# Designing a minibinder for a DUF1631 protein

The target, a DUF1631 domain-containing protein from a Betaproteobacteria bacterium: MEQQMASLQQLKLISAKRQQSVDPTQFRRFKLAGRLEDQIALAQAMLERRTYTKERVRSVRDASGMRSSVQVHTRVKPWWWVMENGKLALSIRYGSRVIALSPKSNAIECASLNDVVQALATVKAVVEAGELDAAITAVSEKVRAGFKA

The starting binder, a 93-residue helical miniprotein: DLELMFAKLEELEEEGEEREDEIPEELVEELREYIEYAYEELVFGEIREALRAYRVVLELLMPPEEAEEEAEEAEEEVRRRRRRRRRRRRRRQ

Here is the predicted structure of the unmutated complex.
């Protein structure tokens, strides 16, 4: 039943009006999960000794003022780096800020790039389960407060 | 209105990521902060504040003349959608 391609049963049918706002918690999870997917793809490509770029469609204005769509390729910057001991440190970023993973920790130690992939997958599952909502909210509220204060 | 602004912010965020190597590092951090601020304002329905942040990001990414053109286009598009809603309400008078 759920494998039917044209079935409305594959969709959550609701009665709704267009909202002027979104659920902040869901938006933050979705945004972070998407960035985690970018990091996973980057790490996997590096394991295969290939470069990785994210393909995007960008609207640009021509000389006549008309907009058209072009395909662009954007590099993804890694959230990990090599420490002096030779191991990798991985931070989880929400925009410009690093998420506190525990009261004392803002990074994950990884022995290898394979460990980075596993750590990213774990964090993505944790984010999607809502287990980092408080940490994400804390970062997001600091961003808003910084511009309102 | 919100869907329009979310789409515009996504495009601008992506353009910023493409151009990060062309911008001084301290401005990259400012750009990221303004983009996150704009998203947070949109999540709470603050379209005017999101537009203000959107304009600041444009000014960080391109020459003033281009930034003004892009900002005015976005603001006009928002105004057009508001006028359509007002026009619908006024037809009942």
């Amino acid at each position: 039943m759920e494998q039917q391609m044209a079935s409305l049963q594959q969709l959550k049918l609701i009665s709704a009006k267009r909202q002027q706002s979104v659920d902040p918690t869901q938006f933050r999870r979705f945004k972070l999960a998407g960035r985690l997917e970018d990091q996973i793809a980057l790490a996997q490509a590096m394991l295969e000794r290939r470069t990785y770029t994210k393909e995007r469609v960008r609207s640009v204005r021509d000389a006549s003022g008309m907009r058209s769509s072009v395909q662009v390729h954007t590099r993804v910057k890694p959230w990990w780096w090599v420490m002096e001991n030779g191991k990798l440190a991985l931070s989880i970023r929400y925009g410009s800020r690093v998420i506190a993973l525990s009261p004392k920790s803002n990074a994950i130690e990884c022995a290898s790039l394979n460990d980075v992939v596993q750590a990213l997958a774990t964090v993505k599952a944790v984010v999607e389960a809502g287990e980092l909502d408080a940490a994400i909210t804390a970062v997001s509220e600091k961003v808003r407060a910084g511009f309102k204060a | 209105d919100l869907e329009l602004m979310f789409a515009k912010l996504e495009e601008l965020e992506e353009e910023g990521e493409e151009r990060e190597d062309e911008i001084p590092e301290e401005l990259v951090e400012e750009l990221r902060e303004y983009i996150e601020y704009a998203y947070e304002e949109l999540v709470f329905g603050e379209i005017r504040e999101a537009l203000r942040a959107y304009r600041v990001v444009l000014e960080l990414l391109m020459p003033p003349e281009e930034a003004e053109e892009e900002a005015e286009e976005a603001e006009e598009e928002v105004r057009r959608r508001r006028r359509r809603r007002r026009r619908r309400r006024r037809r009942r008078q």

The site is rich in arginine and lysine. Binder helix 1 runs past target Arg35, Arg56, Arg58 and Lys77. Helix 2 lies against target Val22, Pro24, Phe27, Arg144 and Phe147, while helix 4 reaches target Arg61 and Arg67.

All structures and binding outcomes here are computed predictions, not assay results. Each candidate is made from the parent, the best design so far, and its mutations are kept only if it becomes the new parent.

## Helix 1 and its charged neighbours

Problem: What happens to the binder with glutamine in place of Glu20 and glutamate in place of Arg89?

Solution: A large predicted loss follows, with no reliable binding mode. Glu20 forms a salt bridge with target Lys77, which neutral glutamine cannot do, while Arg89 in helix 4 has no lasting partner. These contacts hardly explain so large an effect.

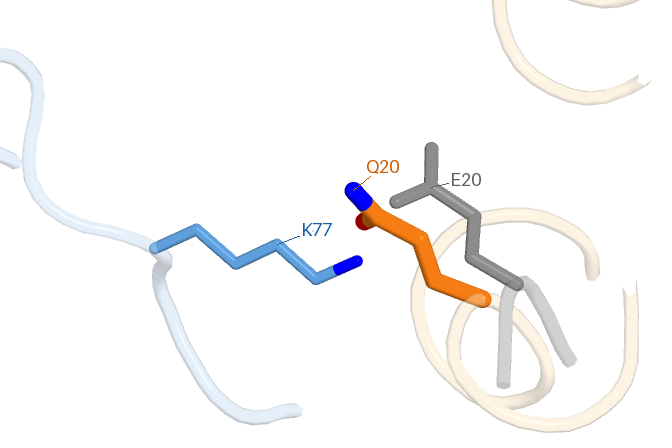
Glutamine in place of Glu20, overlaid on the parent's pose near target Lys77, with old side chains gray, new ones orange and target residues blue. In every panel, a dashed line is a polar contact in that particular model; the text goes by what most predictions agree on, which may be fewer bonds.

Problem: How does the binder fare with arginine in place of both Glu17 and Phe44?

Solution: The result is a predicted loss, and the binder's placement becomes uncertain. In the parent, Glu17 pairs with target Arg35, and Phe44 rests on target Pro24 and Arg144. Either new arginine may be repelled by its positive neighbour.

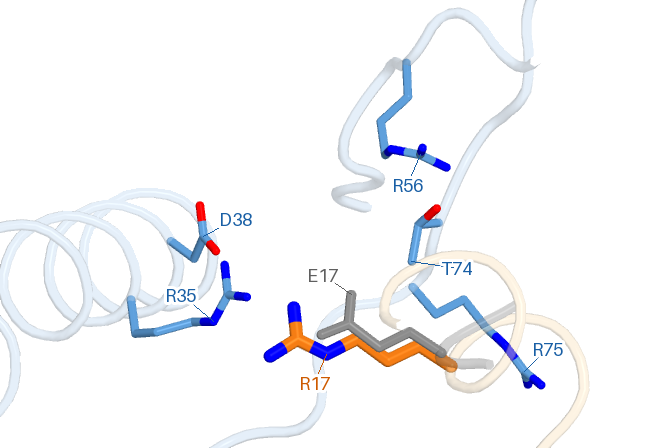
Arginine in place of Glu17, with target Arg35, Arg56 and Arg75.

Problem: What about aspartate in place of Glu18 and arginine in place of Glu41?

Solution: The predicted loss is large, leaving no dependable pose. Glu18 pairs with target Arg58 and touches Thr74, which shorter aspartate may struggle to reach. Arg41 reverses a charge that pairs with target Arg144 and Lys148, probably turning attraction into repulsion.

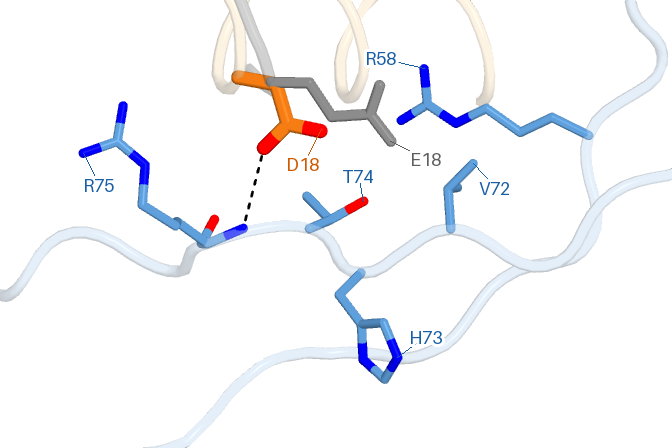
Aspartate in place of Glu18, with target Arg58, His73 and Thr74.

## Around target Phe27 and Arg144

Problem: What comes of leucine in place of Val43 and histidine in place of Phe44?

Solution: This candidate brings a predicted gain and becomes the parent. Leu43 keeps valine's contacts with target Val22, Pro24 and Phe27 and extends to Arg28. His44 gives up target Pro24 but hydrogen-bonds to Arg144 while still lying against it. The longer hydrophobic side chain, the polar ring, or both may help.

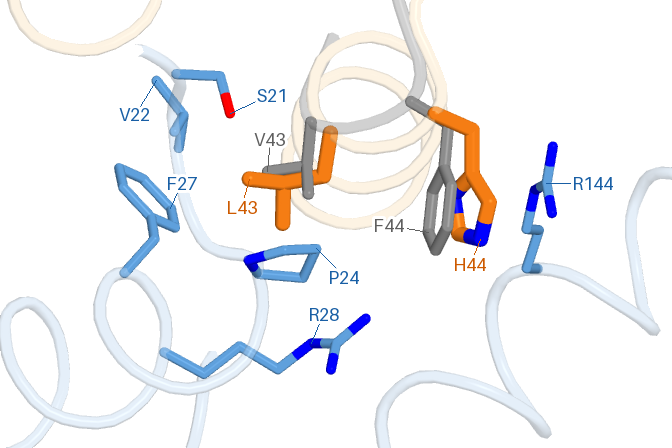
Leucine in place of Val43 and histidine in place of Phe44, with target Val22, Pro24, Phe27 and Arg144.

Problem: What follows from tryptophan in place of Phe6 and leucine in place of Glu41?

Solution: A predicted loss results. The bulkier ring in helix 1 stays on target Phe27 but trades Val22 for Lys31, and binder Tyr39 leaves that phenylalanine. Leu41 cannot replace the salt bridges to target Arg144 and Lys148. New packing by binder Leu2 apparently does not compensate.

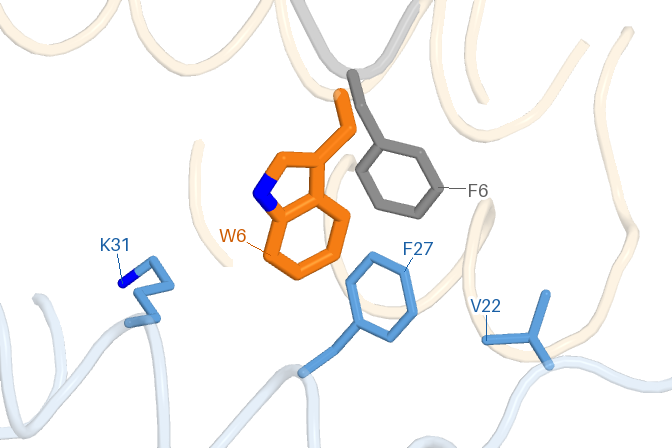
Tryptophan in place of Phe6, with target Val22, Phe27 and Lys31.

## Along the target's basic surface

Problem: How do glutamine in place of Glu13 and methionine in place of Glu73 affect binding?

Solution: They give a predicted loss. Gln13 only grazes target Lys31 and Arg35, where glutamate forms salt bridges. In helix 4, Met73 leans on target Arg61 but loses the ionic links to it and Arg67. Removing either negative charge could be the cause.

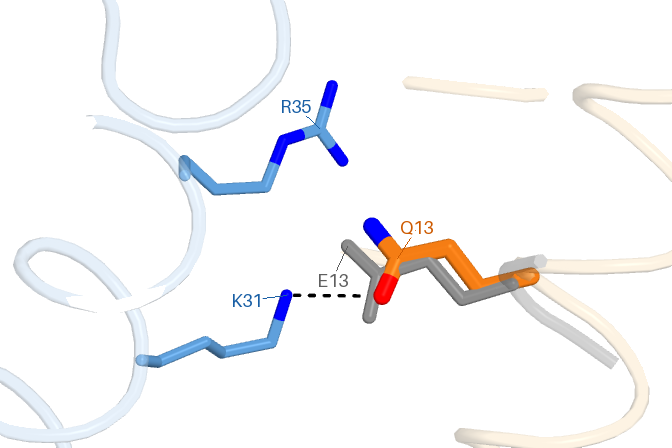
Glutamine in place of Glu13, with target Lys31 and Arg35.

Problem: And aspartate in place of Glu13, with phenylalanine in place of Tyr37?

Solution: The pair produces a predicted loss. Asp13 holds target Arg35 but misses Lys31, and binder Asp21 lets go of target Lys77. Phe37 lies on target Arg144 and Phe147 just as tyrosine does. This suggests that length matters at position 13, though the missing hydroxyl may contribute.

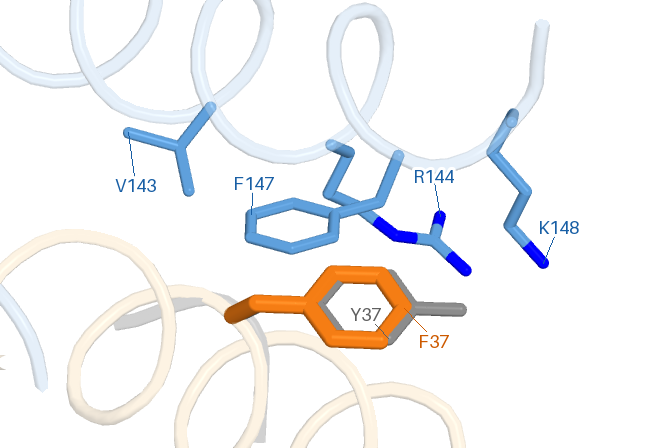
Phenylalanine in place of Tyr37, with target Arg144 and Phe147.

Problem: What is the effect of aspartate in place of Glu14 and proline in place of Tyr37?

Solution: A large loss is predicted, without a trustworthy pose. Glu14 grips target Arg56 through charge, packing and a backbone hydrogen bond, which shortening may disturb. Proline removes the ring that covers target Arg144 and Phe147 and probably distorts helix 2.

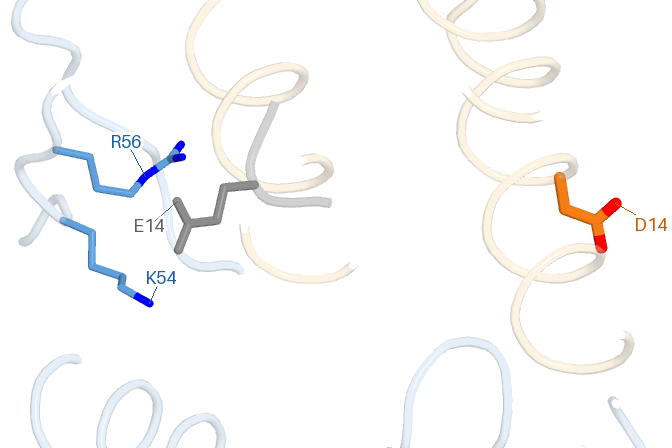
Aspartate in place of Glu14, overlaid on the parent's pose beside target Lys54 and Arg56.

Problem: What if the binder has aspartate in place of Glu41 and serine in place of Leu43?

Solution: This is a large predicted loss, and no clear complex emerges. Aspartate may fall short of target Arg144 and Lys148. Small, polar serine is a poor substitute for leucine against target Val22, Pro24 and Phe27.

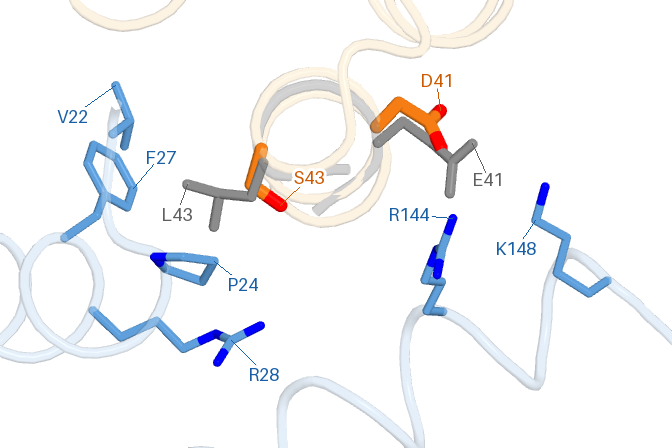
Serine in place of Leu43 and aspartate in place of Glu41, overlaid on the parent's pose near target Val22, Phe27, Arg144 and Lys148.

## Beside target Lys31

Problem: How does the candidate with arginine in place of both Tyr39 and Glu69 compare?

Solution: It shows a large predicted loss. Tyr39 lies against target Phe27 and Lys31. Arg39 keeps the ring contact but brings positive charge near target Lys31 and Arg35, a likely source of repulsion. The binder shifts, and its Glu17 and Glu20 lose their salt bridges. Arg69 in helix 4 drops a marginal contact with target Arg61.

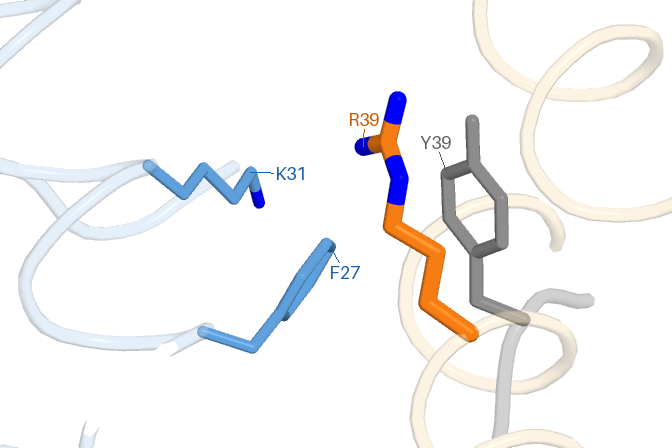
Arginine in place of Tyr39, with target Phe27 and Lys31.

Problem: What do glutamine in place of Glu15 and phenylalanine in place of Tyr39 do?

Solution: Predicted binding is essentially unchanged. Gln15 still rests on target Arg58, and Phe39 on target Phe27 and Lys31. Neither the charge nor the hydroxyl seems essential here.

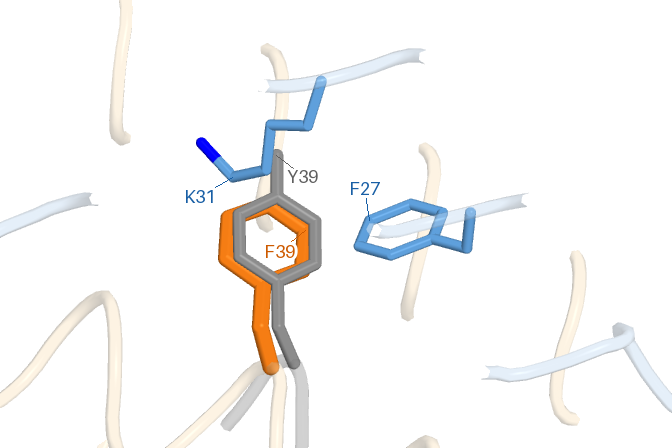
Phenylalanine in place of Tyr39, with target Phe27 and Lys31.

## The target's strands, loops and neighbouring helices

Problem: What results from glutamine in place of Glu18 and valine in place of Glu36?

Solution: A predicted gain makes this the new parent. Gln18 exchanges a salt bridge with target Arg58 for hydrogen bonds to Arg58 and Thr74, and also touches Val72. Val36 leaves target Lys31 and Gly95 for Tyr94 and Val143, where nonpolar packing may outweigh the lost ion pair. Target Lys77 switches from binder Glu20 and Asp21 to Glu25.

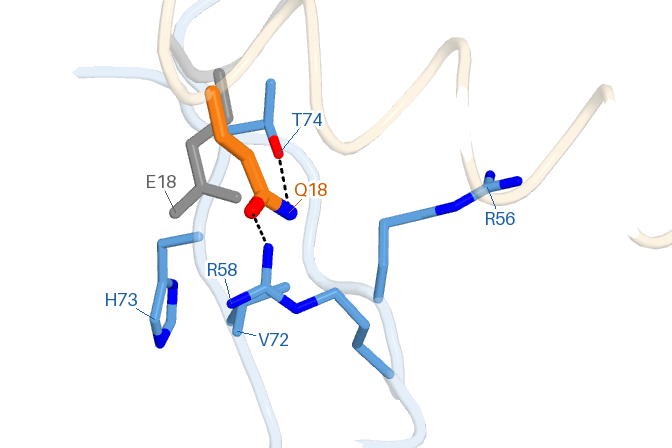
Glutamine in place of Glu18, with target Arg58, Val72 and Thr74.

Problem: How about phenylalanine in place of Glu29 and methionine in place of Glu40?

Solution: The outcome is a large predicted loss, with the pose left in doubt. Glu29 only brushes target Arg93 and Ser96. Glu40, although near target Glu141, pairs with Arg28, hydrogen-bonds to Ser140 and lies against Arg144. Losing that polar network is the likelier cause.

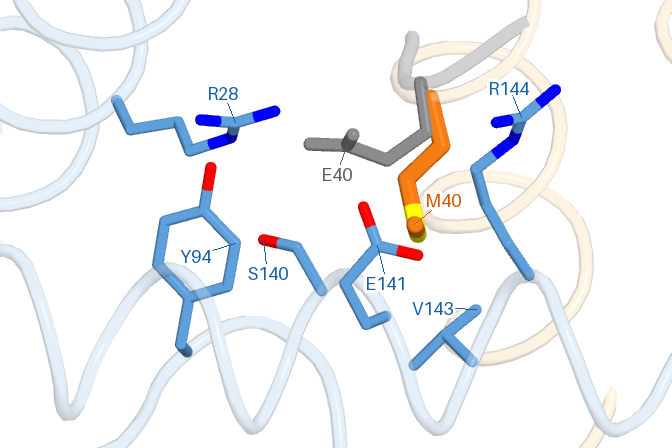
Methionine in place of Glu40, overlaid on the parent's pose among target Arg28, Ser140, Glu141 and Arg144.

Problem: What happens with glutamate in place of Gln18 and arginine in place of Glu20?

Solution: The prediction stays about level. Glu18 swaps hydrogen bonds for salt bridges to target Arg56 and Arg58. Position 20, hardly engaged with target Lys77 in the parent, now hydrogen-bonds to the backbone of target Arg75 despite their like charges. This hints that Val36 drives the parent's predicted gain, though no candidate isolates it.

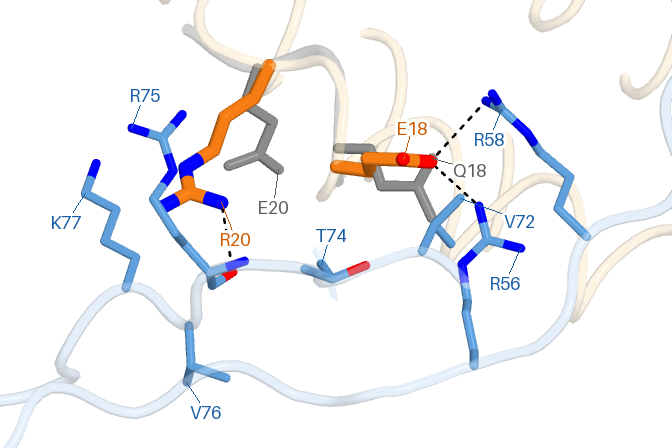
Glutamate in place of Gln18 and arginine in place of Glu20, with target Arg56, Arg58 and Arg75.

Problem: Do glutamine in place of Glu10 and leucine in place of Glu25 matter?

Solution: There is little predicted change. Position 10 has no stable partner either way. Leu25 releases target Lys77, but binder Asp21 takes over, suggesting that nearby acids can stand in for one another.

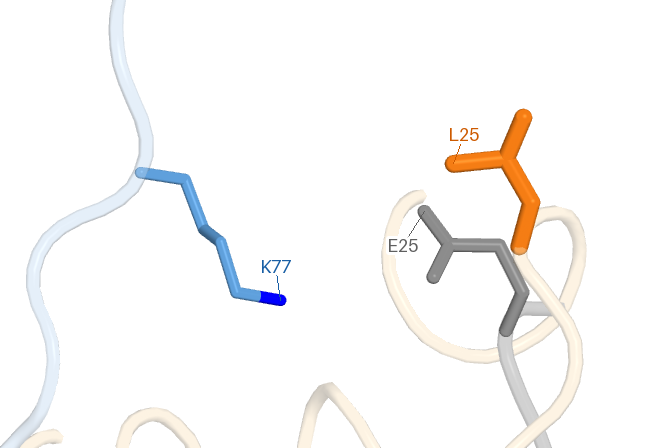
Leucine in place of Glu25, with target Lys77.

Problem: What comes of arginine in place of Glu29 and glutamate in place of Tyr39?

Solution: The candidate earns a predicted gain and replaces the parent. Glu39 preserves packing against target Phe27 and Lys31 and adds a salt bridge to the lysine. Arg29 remains peripheral, skimming target Ser96. Negative charge at 39 is the plausible explanation, fitting the results for arginine and phenylalanine there, although each comes with a second mutation.

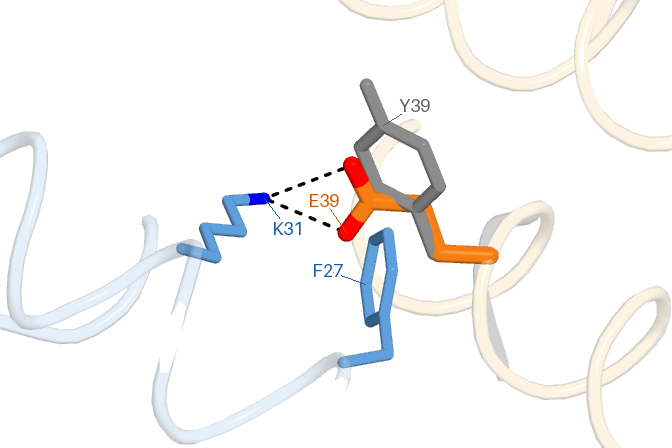
Glutamate in place of Tyr39, with target Phe27 and Lys31.

## What this target wants from a binder

The best design carries Gln18, Arg29, Val36, Glu39, Leu43 and His44. It shows a large predicted gain over the start, with a confidently modelled interface.

Its sequence: DLELMFAKLEELEEEGEQREDEIPEELVRELREYIVYAEEELLHGEIREALRAYRVVLELLMPPEEAEEEAEEAEEEVRRRRRRRRRRRRRRQ

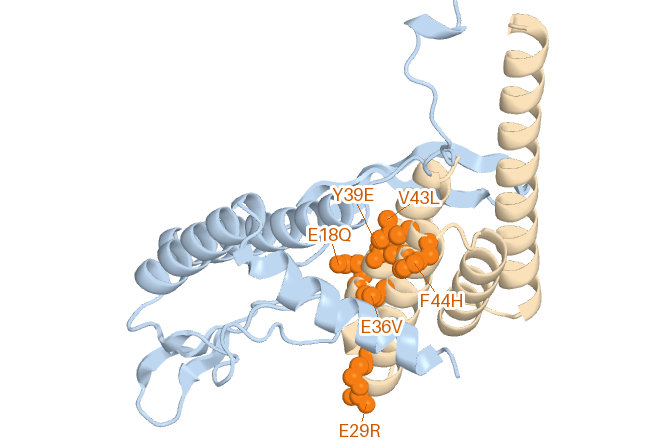
The final complex, with the target pale blue, the binder pale orange and side chains that differ from the start as orange spheres.

Since the mutations come in pairs, single-position lessons are inferences. The predictions favor a nonpolar footing: binder Phe6 and Leu43 around target Phe27, Val36 against target Tyr94 and Val143, and an aromatic ring at binder position 37 against target Phe147. Binder His44 offers target Arg144 a polar ring.

Around that footing, they favor glutamates at binder positions 13, 14, 17, 39, 40, 41 and 73, facing the target's arginines and lysines. Position 18 accepts glutamine or glutamate, and positions 10, 15 and 25 appear tolerant. The predictions argue against shortening the key glutamates to aspartate or removing their charge, arginine at 17, 39, 41 or 44, a small polar residue at 43, and proline within helix 2.